# Nanobody rounds against a PadR-family regulator

A single tryptophan stands out on this target's binding face, on a strand among arginines, tyrosines and prolines. The target is a PadR family transcriptional regulator from Candidatus Hadarchaeia, and the binder is a nanobody. Everything below, structures and outcomes alike, was computed from how a model rated the interface; nothing was measured.

Target sequence: MINGNQKWRANLGREMRRGFLSVLLLWILKKRGEPMYGYEIIQTIAKTTQGQWVPKAGTIYPILRRLESKGFVKSEWSSKSAGPSRRYYRITPEGREAERRILLEWKRHMSGFRDFLHDLLEVD

Starting binder: QVQLVESGGGLVQAGGSLRLSCAASERTSSDYSMGWFRQAPGKEREFVAAIIWERGSTDYADSVKGRFTISRDNNKNTISLQMNSLKPEDTAVYYCAATEGPELGRPASLYDHWGQGTQVTVSS

The two are predicted to dock like this:
Amino acid sequence: MINGNQKWRANLGREMRRGFLSVLLLWILKKRGEPMYGYEIIQTIAKTTQGQWVPKAGTIYPILRRLESKGFVKSEWSSKSAGPSRRYYRITPEGREAERRILLEWKRHMSGFRDFLHDLLEVD
Amino acid sequence: QVQLVESGGGLVQAGGSLRLSCAASERTSSDYSMGWFRQAPGKEREFVAAIIWERGSTDYADSVKGRFTISRDNNKNTISLQMNSLKPEDTAVYYCAATEGPELGRPASLYDHWGQGTQVTVSS
């Protein structure tokens, strides 16, 4: 068990990742423009971070389920080839609006750092 | 939280058959996937087979297709691997793995939970 300071820092890190992941998942589904199954989403995150982070299913699927319960994502079972059936996820119109509003809010809060960190904080 | 216990390993002659089982201590949703990996001495752990619990969809490594069959028993939270026409090359420690989602991904990094392994030895 880690000490109190390490537990505090670990908890903060997880909270920040969850918030970022919700937006990242919506952005990925929006940018793809077509349904994706979980492995594709995980691989896309890995590619976007140049292999520095390959999220676990236990991290991604609870967020996808939460986004679906809010109506921002919809899923269905589908067989797109001779391969096995997979559960595919797509962003809804409500999800696109939610992602847009969150990114505008982030942009508003980040405007004070623009001159210093603009390349690092640039959003699509 | 999820504990996986493999059983059924042993020594068998080439051409013979063996059935592995893996019991999971719990399954929190139908979005669960389970699979088998194996690791021979001095080699990397490699994918063998996986199954999506909800759909029953399966995937197999090319080296075991037609010889191995993965199956599930909903009543016992158990998967099995029927291994027929065994070859000395199948000698390895076989690990059960599980993930929180409908994944048929082959990379081991997609699996959150692992058993301790069971030895399978195929003599010539």

Residues are numbered sequentially along each chain, not by an antibody scheme. The tryptophan is the target's Trp77. In the starting model, Ile52 and Arg55 of the binder's CDR2 lay against it, as did Pro102 of CDR3. The binder's Asp31 (CDR1) and Glu54 (CDR2) formed salt bridges with the target's Arg87, and Asp31 also with its Arg65. The rest of CDR3 covered the target's Tyr39, Gly58, Tyr61 and Pro84. Each round was compared with the reference, meaning the best design so far.

## Ser33 to valine, Leu104 to threonine

In comparison to the reference, the binder carrying valine in place of Ser33 and threonine in place of Leu104 showed a predicted loss of affinity for the target. Ser33, in CDR1, had no steady target contact, while Leu104, in CDR3, sat against the target's Pro84. The model placed neither new side chain reliably, so the contacts could not explain the loss. The reference was unchanged.

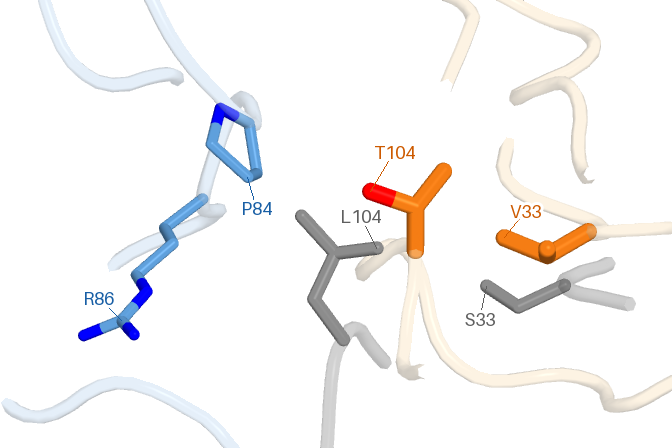
Threonine in place of Leu104 and valine in place of Ser33, near the target's Pro84 and Arg86, with old side chains gray, new ones orange and target residues blue. Throughout, dashed lines are the polar contacts of just the one model drawn; the text goes by what most predictions agree on, which may be fewer bonds.

## Pro107 to glycine, Asp112 to glutamate

With glycine in place of Pro107 and glutamate in place of Asp112, both in CDR3, the complex was predicted to be weaker. Pro107 had packed against the target's Tyr39, and the side chain of Asp112 had hydrogen-bonded to the backbone of the target's Gly58. Neither replacement was placed with confidence. One inference is that glycine, lacking a side chain, had little to offer Tyr39. Both mutations were dropped.

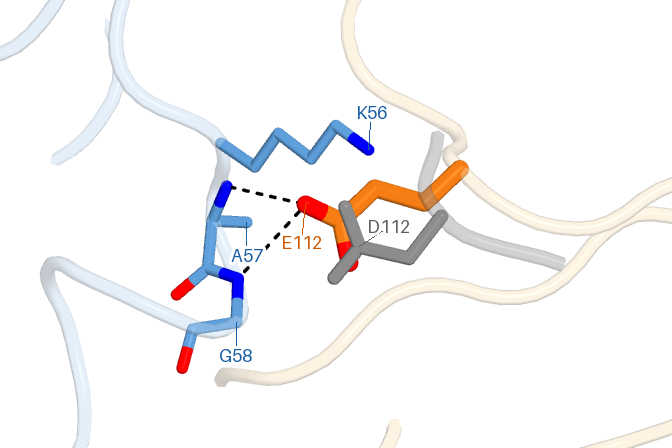
Glutamate in place of Asp112, near the target's Lys56, Ala57 and Gly58.

## Ile52 to leucine, Asp59 to threonine, Arg106 to leucine

For binding to the target, leucine in place of Ile52, threonine in place of Asp59 and leucine in place of Arg106 were together predicted to be beneficial. Leu52 stayed on the target's Trp77, and position 59 in CDR2 had no steady contact before or after. Leu106, in CDR3, newly packed against the target's Tyr39, where Arg106 had touched nothing steadily. A nonpolar side chain probably suits that aromatic ring better than a charged one, but the round did not separate the three mutations. All three joined the reference.

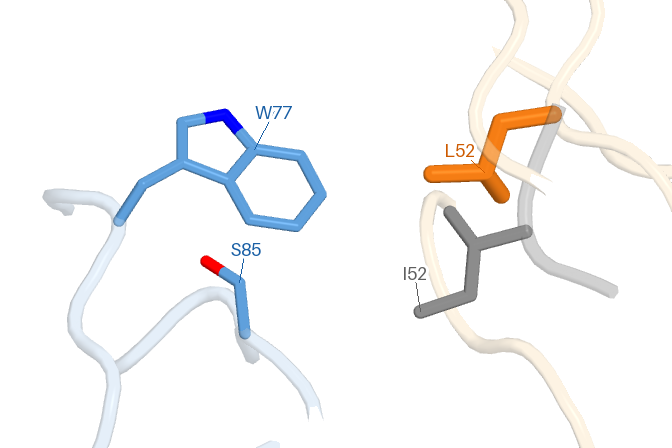
Leucine in place of Ile52, near the target's Trp77 and Ser85.

## Pro102 to arginine, Leu110 to glutamate, Tyr111 to methionine

The binder with arginine in place of Pro102, glutamate in place of Leu110 and methionine in place of Tyr111 was predicted to be a far weaker hit than the reference. Pro102 had covered the target's Tyr61, Trp77 and Arg87; Leu110 had packed on its Tyr39 and Ile42; Tyr111 had only grazed its Lys56. The model settled on no trustworthy position for the replacements. A likely factor was charge: Arg102 would bring a positive group towards the target's Arg87. The reference stood.

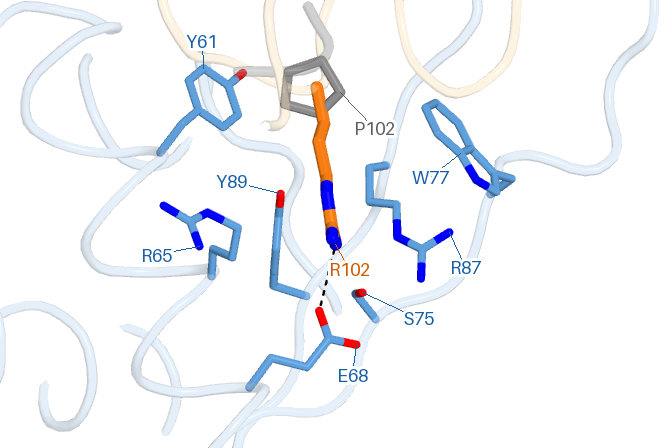
Arginine in place of Pro102, near the target's Tyr61, Trp77 and Arg87.

## Asp31 to tyrosine, Pro102 to glycine, Leu106 to methionine

Tyrosine in place of Asp31, glycine in place of Pro102 and methionine in place of Leu106 were expected to leave affinity for the target about the same. Asp31 had made only slight contact with the target's Arg65 and Arg87 in this reference, and Tyr31 packed on both. Gly102 kept only light touches on the target's Ala57 and Tyr61, while Met106 moved from its Tyr39 to its Ala57. The binder's Glu54 regained a salt bridge with Arg87, which may have helped balance the losses. None of the three was carried forward.

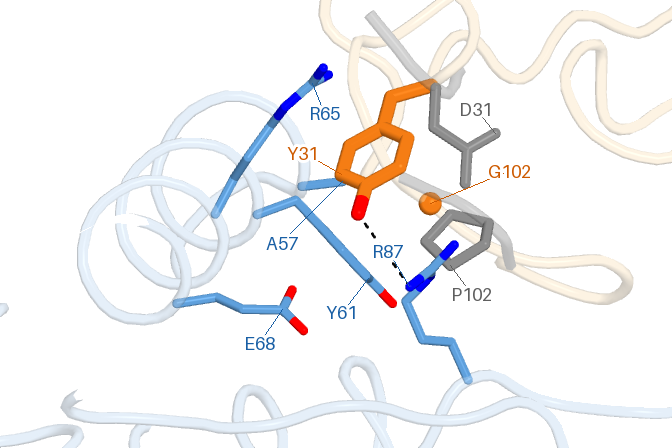
Glycine in place of Pro102 and tyrosine in place of Asp31, near the target's Tyr61, Arg65 and Arg87, with the old binder laid onto the new pose.

## Pro102 to serine, Asp112 to glycine

In comparison to the reference, the binder carrying serine in place of Pro102 and glycine in place of Asp112 showed a predicted loss of affinity. Pro102 had again covered the target's Tyr61, Trp77 and Arg87; Asp112 had packed on its Lys56 and hydrogen-bonded to the backbone of its Gly58. Neither new residue had a dependable position. Glycine has no side chain to make Asp112's hydrogen bond, a plausible part of the loss. The reference was kept.

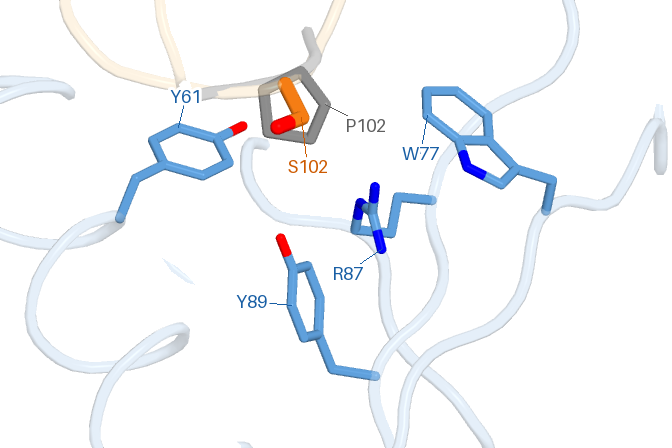
Serine in place of Pro102, near the target's Tyr61, Trp77, Arg87 and Tyr89.

## Pro102 to alanine, Leu104 to threonine

When alanine in place of Pro102 and threonine in place of Leu104 were introduced, the complex was predicted to be about as tight as before. Ala102 kept the target's Tyr61 and Arg87 but left Trp77, and its backbone bonded to that of Arg87. Thr104 hydrogen-bonded to the backbone of the target's Ser85 through both its side chain and its own backbone; Leu104 had made no steady contact in this reference. The contacts did not explain why these additions brought no predicted gain. The reference stayed put.

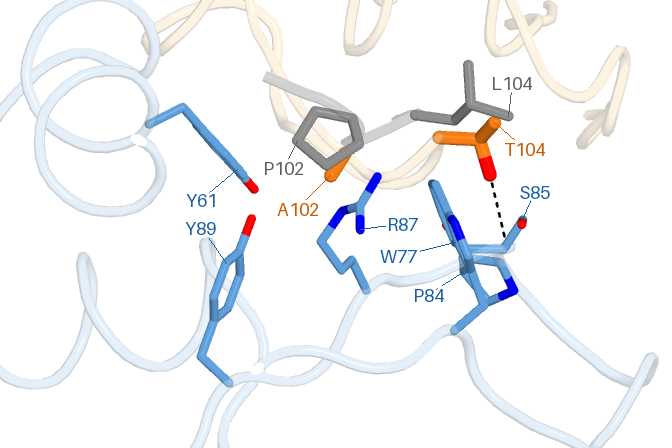
Alanine in place of Pro102 and threonine in place of Leu104, near the target's Tyr61, Trp77, Ser85 and Arg87.

## Pro102 to alanine, Leu104 to threonine, Leu110 to glutamine

For binding to the target, alanine in place of Pro102, threonine in place of Leu104 and glutamine in place of Leu110 were together predicted to be strongly beneficial. The first two made the same contacts as in the previous round, which had come out level, so the large gain traced to Gln110 in their company. Gln110 kept Leu110's packing on the target's Tyr39 and Ile42, added Lys56, and hydrogen-bonded through its side chain to the backbone of Pro55 and Ala57. Its polar amide probably suits that exposed backbone in a way leucine cannot. All three mutations entered the reference.

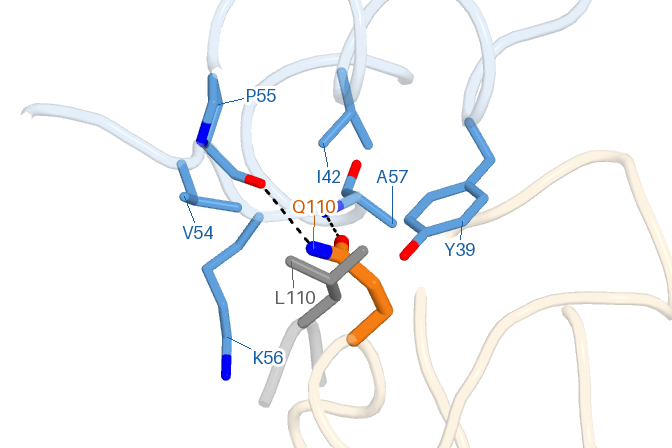
Glutamine in place of Leu110, near the target's Tyr39, Ile42, Pro55, Lys56 and Ala57.

## Ser57 to threonine, Gly105 to valine, Ser109 to asparagine

The binder with threonine in place of Ser57, valine in place of Gly105 and asparagine in place of Ser109 was predicted to be a weaker hit than the reference. In CDR2, Thr57 packed on the target's Ser85 instead of hydrogen-bonding to it. In CDR3, Val105 gained packing on its Pro84, but Asn109 lost the backbone hydrogen bond that Ser109 had made to its Lys56. The extra packing apparently did not repay the lost hydrogen bonds. The reference held.

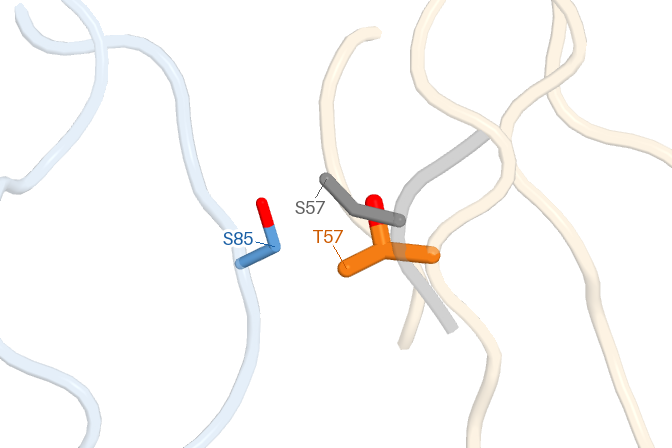
Threonine in place of Ser57, near the target's Ser85.

## Leu52 to glycine, Gly101 to threonine, Thr104 to isoleucine

Glycine in place of Leu52, threonine in place of Gly101 and isoleucine in place of Thr104 were expected to lower affinity for the target by a wide margin. Leu52 had rested on the target's Trp77, Gly101 had brushed its Tyr61, and Thr104 had bonded to the backbone of its Ser85. No replacement was placed convincingly. Glycine has no side chain to cover a tryptophan, which probably contributed. All three were discarded.

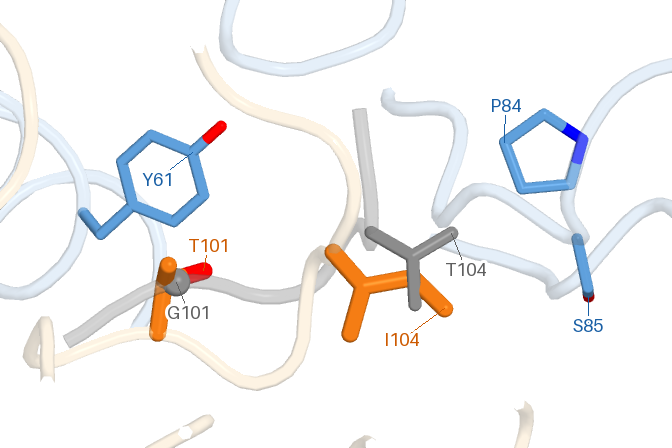
Isoleucine in place of Thr104 and threonine in place of Gly101, near the target's Tyr61, Pro84 and Ser85.

## Asp31 to tryptophan, Gly105 to phenylalanine, Pro107 to leucine

In comparison to the reference, the binder carrying tryptophan in place of Asp31, phenylalanine in place of Gly105 and leucine in place of Pro107 showed a large predicted loss of affinity. Asp31 now held salt bridges with the target's Arg65 and Arg87, Gly105 lay lightly by its Pro84, and Pro107 packed on its Tyr39. The new side chains had no reliable positions. Tryptophan carries no charge to pair with the arginines, a likely part of the cost. The reference did not change.

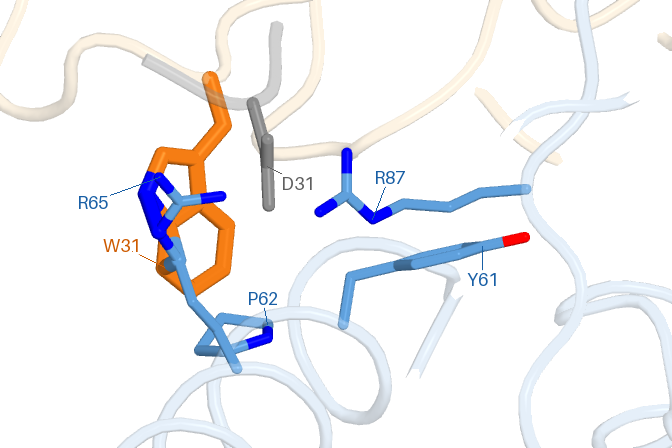
Tryptophan in place of Asp31, near the target's Tyr61, Pro62, Arg65 and Arg87.

## Asp31 to glycine, Leu52 to phenylalanine

When glycine in place of Asp31 and phenylalanine in place of Leu52 were introduced, the complex was predicted to be much weaker. Phe52 still packed on the target's Trp77, but Gly31 only skimmed its Arg65, and both of Asp31's salt bridges were gone. The binder's Glu54 picked up one with Arg87, apparently too little to offset the missing charge at position 31. Neither mutation was kept.

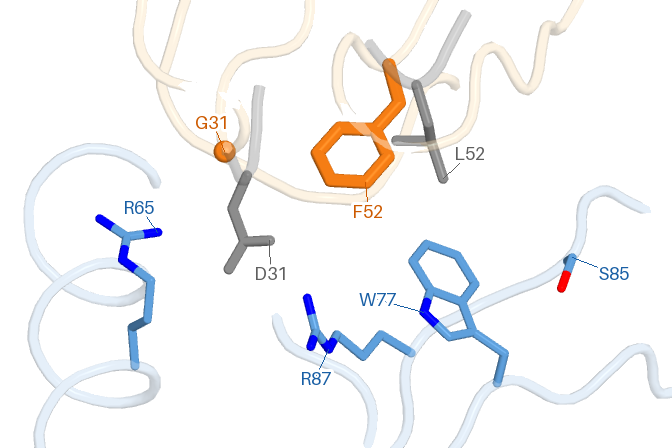
Glycine in place of Asp31 and phenylalanine in place of Leu52, near the target's Arg65, Trp77 and Arg87.

## Thr28 to isoleucine, Ser33 to valine

For binding to the target, isoleucine in place of Thr28 and valine in place of Ser33 were together predicted to be beneficial. Neither CDR1 position touched the target steadily, before or after. Nearby, Asp31 gained packing on the target's Arg65 and kept its salt bridge there, but lost the one with Arg87. The contacts did not account for the gain. Both mutations were carried forward.

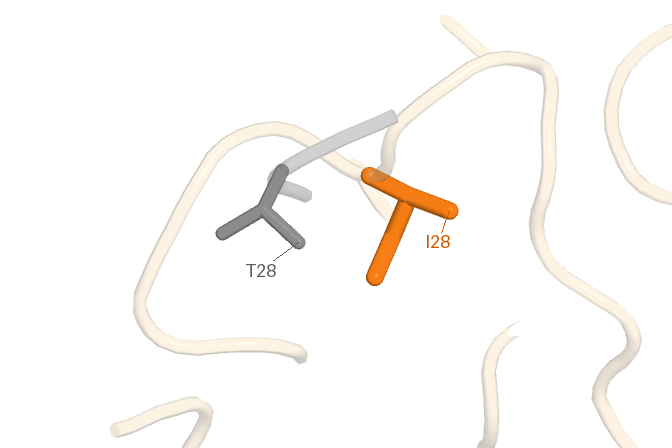
Isoleucine in place of Thr28, with the old binder laid onto the new pose and no target residue close enough to be drawn.

## Asp31 to threonine, Leu52 to tyrosine, Tyr111 to asparagine

The binder with threonine in place of Asp31, tyrosine in place of Leu52 and asparagine in place of Tyr111 was predicted to be a far weaker hit than the reference. Thr31 still packed on the target's Arg65, and Tyr52 on its Trp77; Asn111 lost a slight touch on its Lys56. What plainly disappeared was the salt bridge with Arg65, since threonine is uncharged, and that probably mattered. The reference remained.

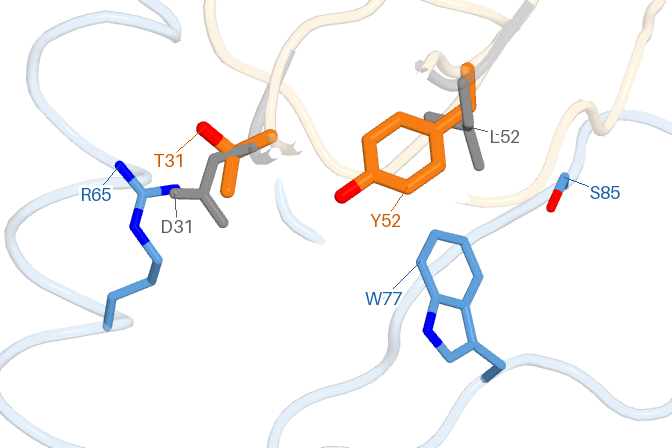
Tyrosine in place of Leu52 and threonine in place of Asp31, near the target's Arg65, Trp77 and Ser85.

## Asp31 to glutamate, Arg55 to tyrosine, Leu106 to phenylalanine

Glutamate in place of Asp31, tyrosine in place of Arg55 and phenylalanine in place of Leu106 were expected to lower affinity for the target sharply. Glu31 packed on the target's Arg65 without the salt bridge. Tyr55 stayed on its Trp77 and added a hydrogen bond to its Arg87, while Phe106 kept its Tyr39 and Ala57 and added Tyr61. With so much contact retained, the size of the loss was not explained. The reference was retained.

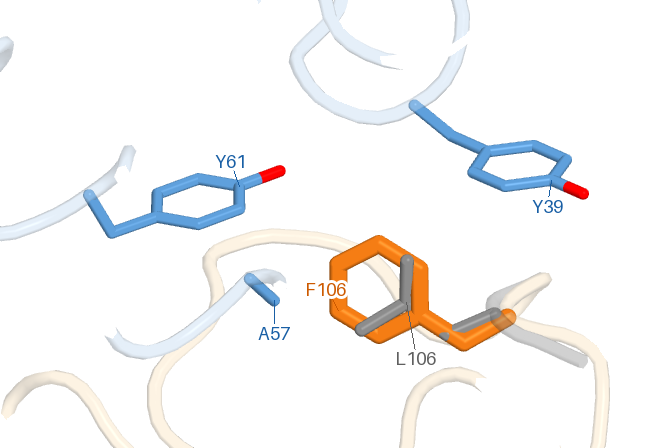
Phenylalanine in place of Leu106, near the target's Tyr39, Ala57 and Tyr61.

## Asp31 to glutamate, Glu100 to phenylalanine, Thr104 to alanine

In comparison to the reference, the binder carrying glutamate in place of Asp31, phenylalanine in place of Glu100 and alanine in place of Thr104 showed a large predicted loss of affinity. This time Glu31 kept the salt bridge with the target's Arg65. Phe100 packed on its Gly58, Tyr61 and Pro62 but gave up Glu100's salt bridge with Arg65, and Ala104 lost both hydrogen bonds to Ser85. The added aromatic packing probably did not make up for those polar contacts. The mutations went no further.

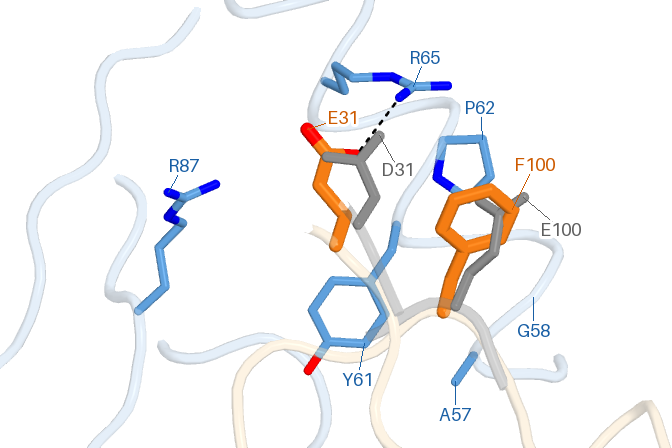
Phenylalanine in place of Glu100 and glutamate in place of Asp31, near the target's Gly58, Tyr61, Pro62 and Arg65.

## Glu100 to lysine, Gly101 to leucine, Leu106 to threonine

When lysine in place of Glu100, leucine in place of Gly101 and threonine in place of Leu106 were introduced, the complex was predicted to be much weaker. Lys100 lost the salt bridge with the target's Arg65, and Thr106 lost the packing on its Tyr39 and Ala57. Leu101 did gain packing on its Gly38, Ala57 and Tyr61. Lysine shares arginine's positive charge, so repulsion is a reasonable suspect. The reference was left alone.

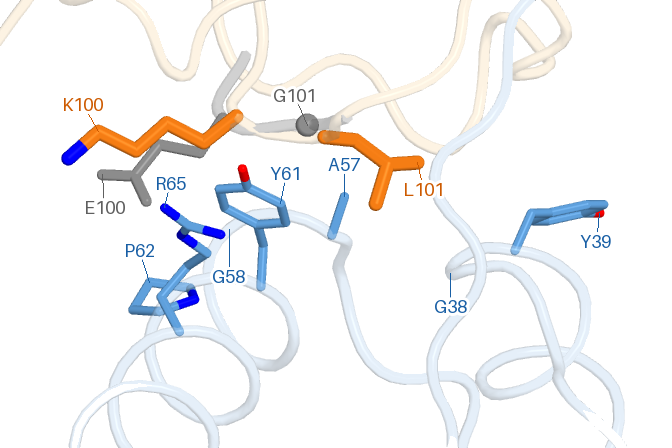
Lysine in place of Glu100 and leucine in place of Gly101, near the target's Gly38, Ala57, Tyr61 and Arg65.

## Thr104 to glycine, Gly105 to phenylalanine, Gln110 to leucine

For binding to the target, glycine in place of Thr104, phenylalanine in place of Gly105 and leucine in place of Gln110 were together predicted to be very harmful. Gly104 kept the backbone bond to the target's Ser85 but not the side-chain one, and Phe105 packed on its Pro84. Leu110 held on to its Tyr39 and Ile42 but lost the hydrogen bonds to the backbone of Pro55 and Ala57. Losing side-chain hydrogen bonds at two positions probably outweighed the new packing. The reference stood.

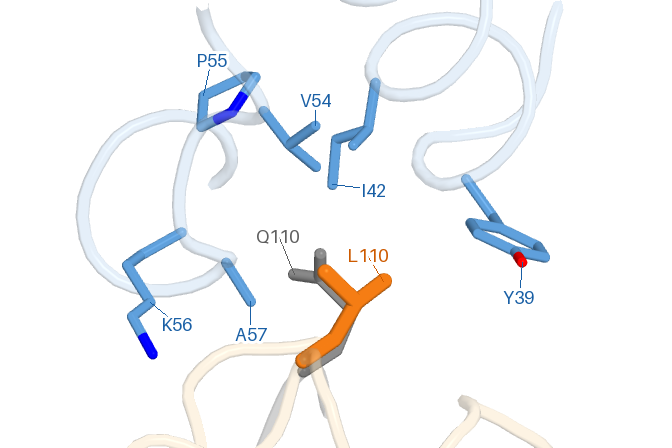
Leucine in place of Gln110, near the target's Tyr39, Ile42, Pro55, Lys56 and Ala57.

## The best design

The overall best was the reference set by isoleucine at 28 and valine at 33, which also carried Leu52, Thr59, Ala102, Thr104, Leu106 and Gln110. It was predicted to bind far better than the starting design.

Final binder: QVQLVESGGGLVQAGGSLRLSCAASERISSDYVMGWFRQAPGKEREFVAAILWERGSTTYADSVKGRFTISRDNNKNTISLQMNSLKPEDTAVYYCAATEGAETGLPASQYDHWGQGTQVTVSS

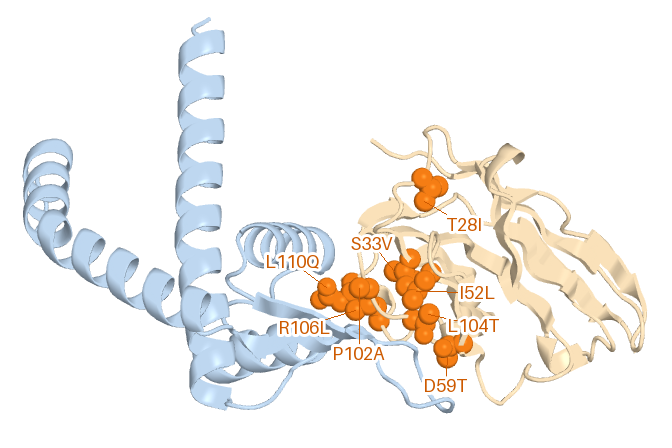
The whole final complex, with the target pale blue, the binder pale orange and the side chains that differ from the start as orange spheres.

## What this target wants from a binder

The clearest lesson is at position 110. The predictions favor glutamine, which can lie on the target's Tyr39 and Ile42 while hydrogen-bonding to the backbone of Pro55 and Ala57. Only this gain was isolated to one mutation; the other lessons rest on combinations and are less certain.

Near the target's Arg65, the predictions favor acids: aspartate at 31 and glutamate at 100. Uncharged or positive replacements mostly came in much weaker combinations, though tyrosine at 31 was level when Asp31 barely made contact. Glutamate at 31 also fared badly, so charge alone is not enough.

Over Trp77, leucine at 52 is favored; glycine, phenylalanine and tyrosine all appeared in much weaker designs, even when the ring stayed covered. At 104, threonine is favored for its bonds to Ser85, although it also appeared in one losing pair. Against Tyr39, leucine at 106 and proline at 107 look best kept, with methionine at 106 tolerated in one combination. Position 102 accepted alanine, and glycine in one mix, but arginine and serine came with losses.

The predictions advise against bulk at Gly105, and against trading polar contacts for extra packing. Isoleucine at 28 and valine at 33 helped as a pair without touching the target, for reasons the contacts leave open.